The target is the Cupin 2 conserved barrel domain protein from Halobacteria.

Target sequence: MPDVTSLETLEEAPHAEVFEERTPRTVRLQLDADDRVPKHRHPESNVVIHLIDGAVDLTLGEEVFGLEPGDVVRFDGDQDVSPYAVEDSTALVVFAPKTDA

Starting antibody Fv, with the heavy and light chains each numbered sequentially: VH: EVQLVQSGAEVKKPGASVKVSCKASGYTSTRLFMHWVRQAPGQGLEWIGGILPEFGTTKYRQKFQGRVTMTADTSTSTVYMELSSLRSEDTAVYYCARLYNDYRERIFIFGLLVWGQGTLVTVSS VL: DVQVTQSPSSLSASVGDRVTITCRSSQSSEDEGVFIEISWYLHKPGKAPQLLIYEVSKRASGVPDRFSGSGSGTDFTLTISSLQPEDFATYYCMQDFNGLRTFGQGTKVEIK

This is the structural model for those sequences.
């Protein structure tokens, strides 16, 4: 049976685990305007972010990229990553583990 | 270049209100909070709160909740901070300040880089 | 509310001295990558504050190399490697946590 979660039922912020299963790990990111997730790295993962609502300035390394609702971004987690909410924002984040050859 | 210009000094009596303005120039491509910070004589810097001009969203330090109101007029690129029920300890220089970004250069500075010149508010009986 | 404590409250120093100012937050880091952001400001009477360091360790444009920032967790440091005459001022750290900003009480650097 598949796991189904309605994102609106989640209570945790800024990060809420969408599923107990972590392969893949799926997180709802909820940021109030002017909030920022501090710089961190996910060296074991490729990362996908889907911006559902709001506006996010995503810092990757030393550059910032503006995201609008509907945007999907994919990047290597082995770099500095820091989303900043220009407005109240909701995003889905999926961590795809890197594999050995 | 972004520049913030504030309204002139004010003298008020206890119990009155004061409204300080902060007008941005070069503020065309960013939608960032405008913050307000004050310094009373002999005291340190104190963050009051901020406003997101496009939507009117505000965040206030709890100490000021109920006495401070921030508003914006996006047509003039101006934000306002109004402080009511003034007391002598509200005597201070009030600054507006904000973060800086430039999407063309892909630069984001997460610190209060841009400051107004300050507005002295004096509360005396 | 979050408390931010600077140390020392004041210091006397000579031109050329190495000066170290510390900033400690009452707020601890959280496991999910939410942590304390620190910026440092220089303030002289009659002038607006000036951003020196943001995101713990990044120098703002035009800030001389003698200024550096470091730290993690709840403990952060501003270092001036060789104090210059224009560096006699009051220094503030500021913590940004969940959109709320808190200044330390300030450190006054005076000429000895």
């Amino acid at each position: 049976m598949p796991d189904v979660t309605s994102l609106e039922t989640l209570e945790e912020a800024p990060h809420a685990e969408v599923f107990e299963e972590r392969t893949p790990r799926t997180v709802r990111l909820q940021l109030d305007a002017d909030d920022r997730v501090p710089k961190h790295r996910h060296p074991e993962s490729n990362v996908v972010i889907h911006l559902i609502d709001g506006a996010v300035d995503l810092t990757l390394g030393e550059e910032v990229f503006g995201l609008e609702p509907g945007d999907v971004v994919r990047f290597d987690g082995d770099q500095d990553v820091s989303p900043y909410a220009v407005e109240d924002s909701t995003a889905l984040v999926v961590f795809a583990p890197k594999t050995d050859a | 270049e972004v520049q913030l210009v504030q309204s002139g000094a004010e003298v008020k009596k206890p119990g009155a209100s004061v409204k300080v303005s902060c007008k941005a120039s070069g503020y065309t491509s960013t939608r960032l909070f405008m913050h307000w910070v004050r310094q009373a004589p002999g005291q340190g810097l104190e963050w009051i709160g901020g406003i997101l001009p496009e939507f009117g969203t505000t965040k206030y330090r709890q100490k000021f909740q109920g006495r401070v109101t921030m508003t914006a007029d996006t047509s003039t690129s101006t934000v306002y901070m109004e402080l009511s029920s003034l007391r002598s300890e509200d005597t201070a220089v009030y600054y507006c300040a904000r973060l800086y970004n430039d999407y063309r250069e892909r630069i984001f500075i997460f610190g209060l880089l841009v400051w107004g010149q300050g507005t002295l508010v004096t509360v005396s009986s | 509310d979050v408390q931010v404590t600077q140390s020392p409250s004041s210091l006397s120093a000579s031109v050329g001295d190495r000066v170290t100012i510390t900033c400690r937050s009452s707020q601890s880091s959280e496991d999910e990558g939410v942590f304390i952001e620190i910026s440092w400001y220089l303030h002289k009477p009659g002038k607006a504050p000036q951003l020196l360091i943001y995101e713990v360790s990044k120098r703002a444009s035009g800030v001389p190399d003698r200024f550096s920032g470091s730290g993690s967790g709840t403990d952060f440091t501003l270092t001036i490697s060789s104090l210059q005459p224009e560096d006699f001022a009051t220094y503030y750290c500021m913590q940004d946590f969940n959109g709320l900003r808190t200044f330390g009480q300030g450190t006054k650097v005076e000429i000895k």

All structures and binding effects are computational predictions, and none has been measured experimentally.

Modeling suggests that changing heavy Glu105 to Ser lowers affinity for the target. This CDR-H3 glutamate has no stable contact with the target, and the mutant cannot be placed reliably, so the contacts do not explain the loss. The starting design remains the parent, the best design so far, on which the next mutant is built.

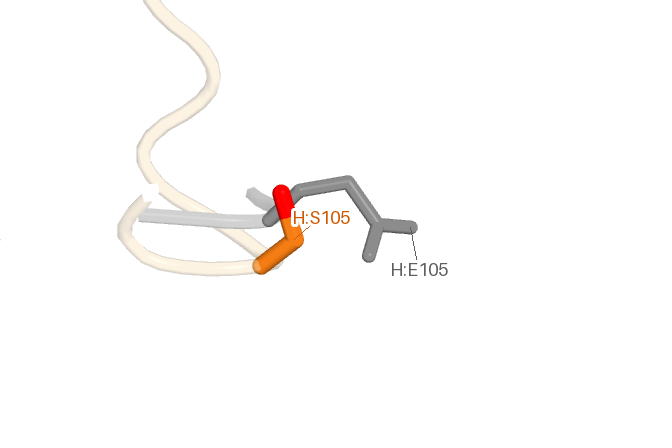
Heavy Glu105 to Ser, with the old side chain gray and the new one orange; target residues, otherwise blue, are too distant to appear. Only one of the repeated predictions is pictured each time, with dashes for its possible hydrogen bonds; the text follows the consensus of the predictions, so the two can differ.

The binder bearing light Glu37 to Phe is predicted to bind better than the parent. In CDR-L1, the glutamate forms a salt bridge with target Arg36, whereas the phenylalanine lies against both target Arg36 and Pro38. An aromatic ring plausibly suits the flat guanidinium group and the nonpolar proline, while light Glu55 still pairs with the arginine's charge. The substitution is carried forward.

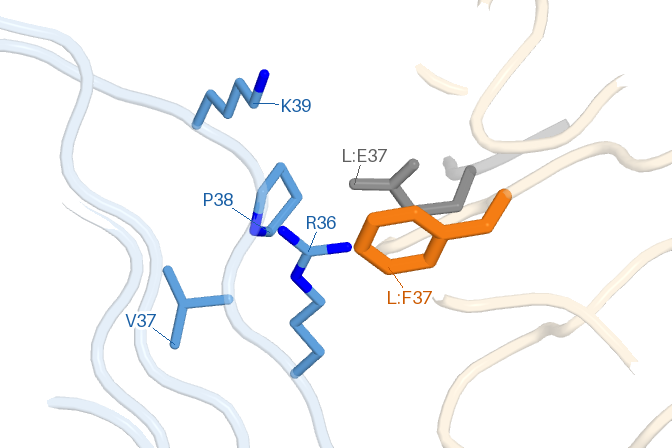
Light Glu37 to Phe beside target Arg36, Val37, Pro38 and Lys39.

The mutant combining heavy Arg106 to Gly and heavy Phe108 to Leu is dropped, with far weaker predicted binding. In the parent's CDR-H3, Arg106 rests against target Glu63 and Phe65, forms a salt bridge with that glutamate and shares a backbone hydrogen bond with target Val64. Heavy Phe108 contacts target Arg36, Val64 and Tyr84. Both replacements only graze the target, and this mutant cannot apportion the loss between them.

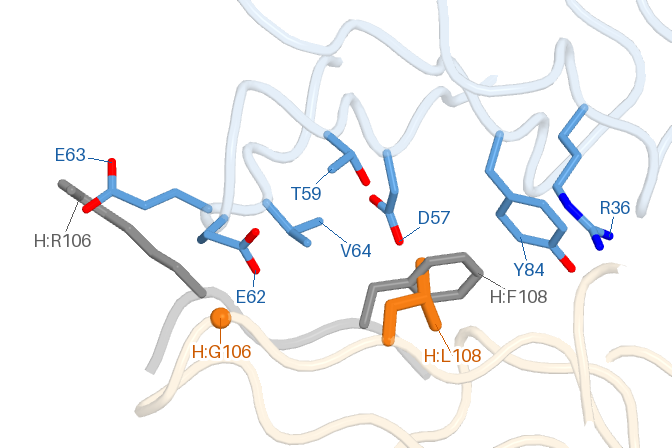
Heavy Arg106 to Gly and Phe108 to Leu, with target residues including Arg36, Glu63, Val64 and Tyr84.

With heavy Glu54 to Arg and heavy Phe55 to Ser both present, the binder's hold is expected to tighten. In CDR-H2, Glu54 sits near the like charge of target Glu87, while the arginine forms salt bridges with target Glu68 and Glu87. The serine gives up the phenylalanine's contact with target Glu87. Turning repulsion into attraction is a plausible explanation, although neither substitution is tested alone. Both enter the parent.

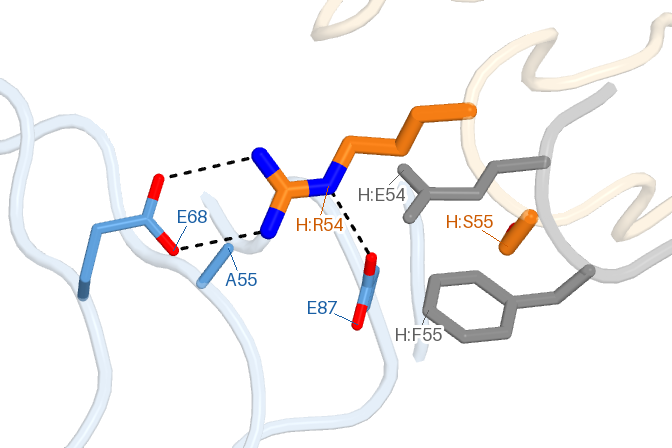
Heavy Glu54 to Arg and Phe55 to Ser near target Ala55, Glu68 and Glu87.

Modeling indicates that the binder gains affinity upon changing heavy Arg54 to Lys. The lysine loses the salt bridge to target Glu68, but keeps the one to target Glu87 and also packs against that residue. A close fit to one carboxylate may be worth more here than reaching two. This mutant becomes the parent.

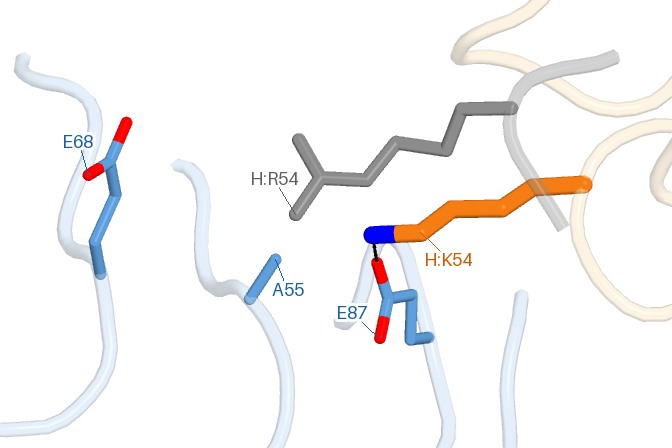
Heavy Arg54 to Lys near target Ala55, Glu68 and Glu87.

The binder carrying light Asn98 to Lys is predicted to bind less well than the parent and is set aside. The CDR-L3 asparagine only brushes target Asp35. The lysine lies against that aspartate without forming a salt bridge, so it may pay for partly burying its charge and receive little in return.

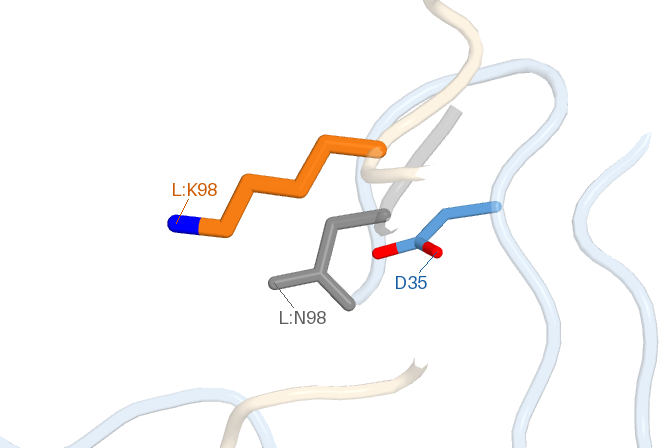
Light Asn98 to Lys beside target Asp35.

The heavy Glu105 to Ser mutant, now made on the current parent, shows no clear gain or loss in predicted binding. Neither side chain makes a lasting contact with the target, which fits a neutral result but leaves the earlier loss unexplained. The parent keeps its glutamate.

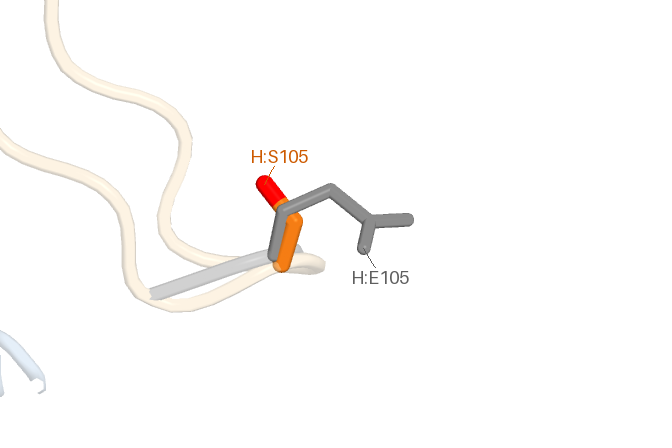
Heavy Glu105 to Ser, with no target residue near enough to be drawn.

With light Glu55 to Tyr in place, the binder's hold is expected to loosen sharply. The CDR-L2 glutamate forms a salt bridge with target Arg36, which a neutral tyrosine cannot make. Losing that charge pair is a likely cause, although the mutant yields no dependable binding geometry to confirm it. The glutamate stays.

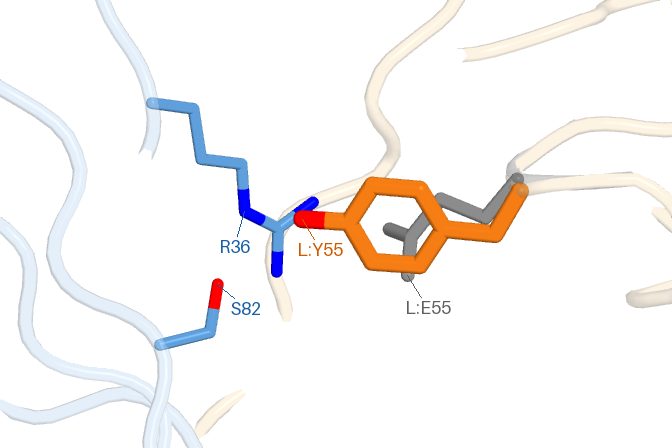
Light Glu55 to Tyr, overlaid on the parent's pose, with target Arg36 and Ser82.

Modeling suggests that changing light Phe37 to Arg causes a large loss of affinity. The substitution removes the ring that covers target Arg36 and Pro38, and the mutant's position on the target becomes uncertain. A positive charge would probably also be repelled by target Arg36. The phenylalanine is retained.

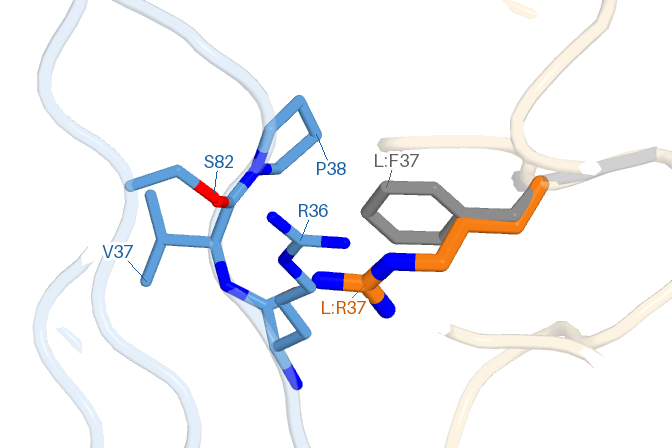
Light Phe37 to Arg, overlaid on the parent's pose, with target Arg36, Val37, Pro38 and Ser82.

The binder bearing heavy Phe110 to Tyr is computed to bind worse than the parent and is not kept. Both rings at this CDR-H3 position lie against target Arg36 and Tyr84, although elsewhere heavy Arg31 loses its contact with target Val86. The added hydroxyl may be poorly accommodated, but the local contacts give no clear reason.

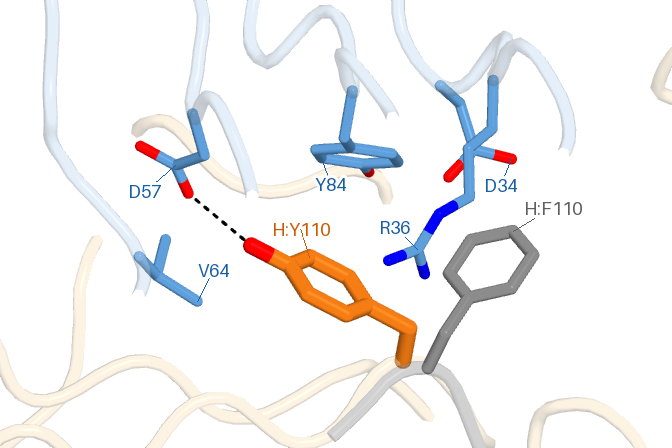
Heavy Phe110 to Tyr among target Asp34, Arg36, Asp57, Val64 and Tyr84.

The heavy Phe110 to Glu mutant is rejected, as its predicted binding is far weaker. It lacks the ring that meets target Arg36 and Tyr84, and no reliable complex emerges. Although glutamate could in principle pair with the arginine, this result and the tyrosine result together suggest that the site prefers a nonpolar ring.

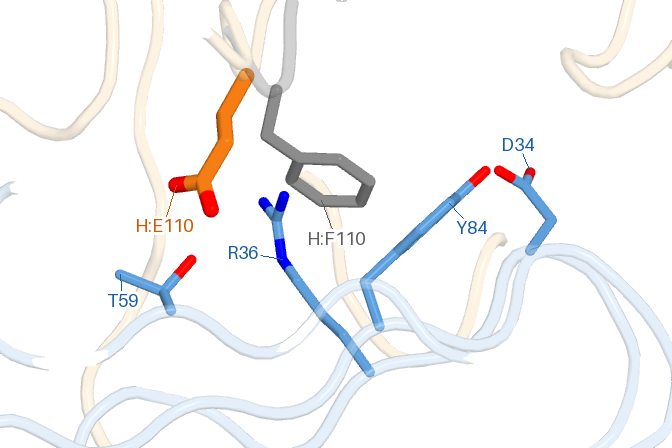
Heavy Phe110 to Glu with target Asp34, Arg36, Thr59 and Tyr84.

When heavy Phe33 to Lys accompanies light Phe37 to Glu, the binder's grip is expected to weaken greatly. In the parent, heavy Phe33 of CDR-H1 rests on target Ala33 and Asp34, and light Phe37 on target Arg36 and Pro38. With both rings replaced by charges, the binder cannot be placed with confidence. The light substitution undoes an earlier gain, but the share of the heavy one is unknown. Neither is adopted.

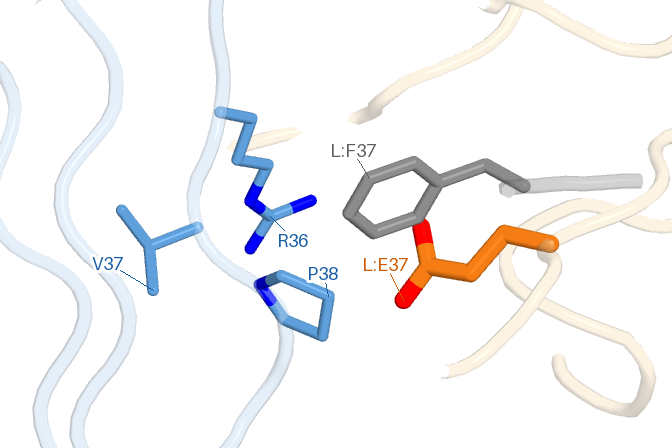
Light Phe37 to Glu, overlaid on the parent's pose, with target Arg36, Val37 and Pro38.

Modeling suggests that heavy Arg106 to Gly on its own greatly reduces affinity. Glycine only skims target Glu62, Glu63 and Val64. The salt bridge to target Glu63, the packing against target Glu63 and Phe65, and the backbone hydrogen bond to target Val64 all disappear. Because that hydrogen bond needs no side chain, its loss suggests that glycine also lets the loop shift. The arginine stays.

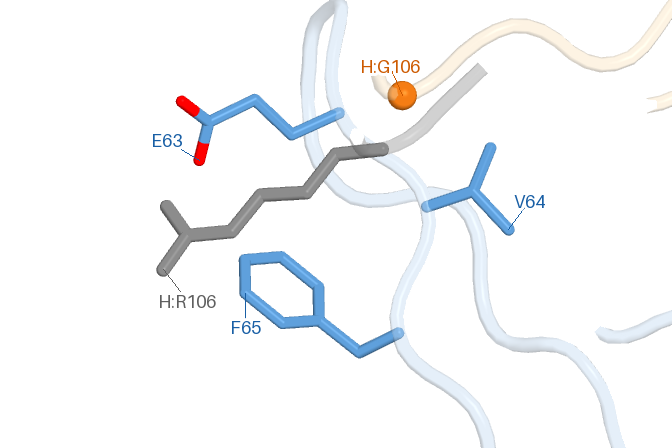
Heavy Arg106 to Gly beside target Glu63, Val64 and Phe65.

The binder with heavy Phe108 to Met is predicted to bind much more weakly than the parent and is discarded. Methionine preserves the contacts with target Val64 and Tyr84 but not with target Arg36, and heavy Leu99 no longer meets target Tyr84. A flexible nonpolar chain apparently cannot replace the broad, rigid ring, despite new contacts elsewhere.

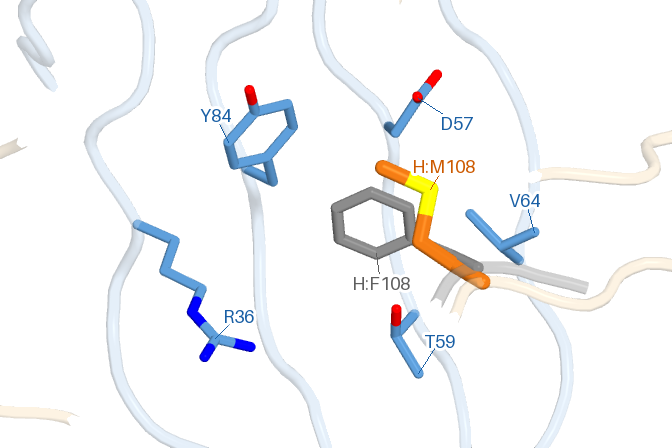
Heavy Phe108 to Met among target Arg36, Asp57, Thr59, Val64 and Tyr84.

The heavy Phe108 to Val mutant is also dropped, with a large predicted loss of binding. Of the ring's partners, the short valine reaches only target Val64. Nearby, heavy Asn101 loses its hydrogen bond to target Asp57, and heavy Leu99 and Tyr103 lose their packing against target Tyr84 and Gly66, respectively. The ring may therefore help seat the rest of CDR-H3.

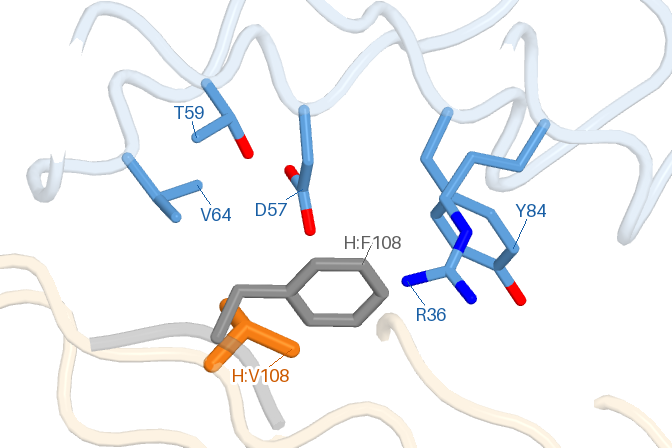
Heavy Phe108 to Val among target Arg36, Asp57, Thr59, Val64 and Tyr84.

With heavy Arg106 to Gln and light Lys58 to Arg together, the binder's hold is expected to loosen. Glutamine keeps the contact with target Glu63 and the backbone hydrogen bond to target Val64, but loses the salt bridge and the contact with target Phe65. In CDR-L2, the new arginine retains the lysine's salt bridge to target Glu62 while approaching the like charge of target Lys39. Either substitution could contribute, and neither is carried forward.

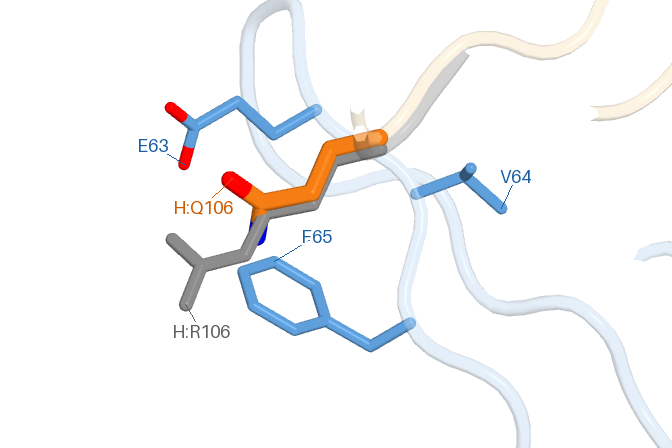
Heavy Arg106 to Gln beside target Glu63, Val64 and Phe65.

The best design overall differs from the start by light Glu37 to Phe, heavy Glu54 to Lys and heavy Phe55 to Ser. It is predicted to bind far better than the starting design, and its interface is modeled with confidence.

Final sequence: VH: EVQLVQSGAEVKKPGASVKVSCKASGYTSTRLFMHWVRQAPGQGLEWIGGILPKSGTTKYRQKFQGRVTMTADTSTSTVYMELSSLRSEDTAVYYCARLYNDYRERIFIFGLLVWGQGTLVTVSS VL: DVQVTQSPSSLSASVGDRVTITCRSSQSSEDEGVFIFISWYLHKPGKAPQLLIYEVSKRASGVPDRFSGSGSGTDFTLTISSLQPEDFATYYCMQDFNGLRTFGQGTKVEIK

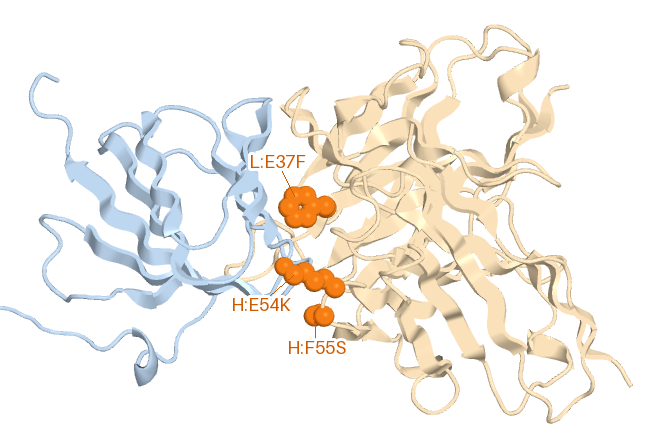
The whole final complex, with the target pale blue, the binder pale orange and the side chains that differ from the start as orange spheres.

The predictions favor a binder that sets aromatic rings around target Arg36 and Tyr84. Phenylalanine is the best residue tried at heavy 108 and heavy 110, which contact both, and at light 37, which spans target Arg36 and Pro38. Light Glu55 supplies the negative partner for that arginine.

They also favor positive side chains that form salt bridges with the target's acidic residues. Heavy Arg106 pairs with target Glu63 while its backbone binds the same strand, and at heavy 54, opposite target Glu87, lysine is preferred to arginine, with serine alongside at heavy 55. Heavy Asn101 and Tyr103 hydrogen-bond to target Asp57, and heavy Phe33, heavy Lys59 and light Arg101 meet target Asp34, although none of these is tested individually.

The predictions argue against smaller aliphatic side chains at heavy 108, added polarity at heavy 110, charge at light 37, glycine at heavy 106 and tyrosine at light 55. A negative charge facing target Glu87 also appears unfavorable. A nearby target acid is not reason enough to add a positive charge, as lysine at light 98 touches target Asp35 yet lowers predicted affinity.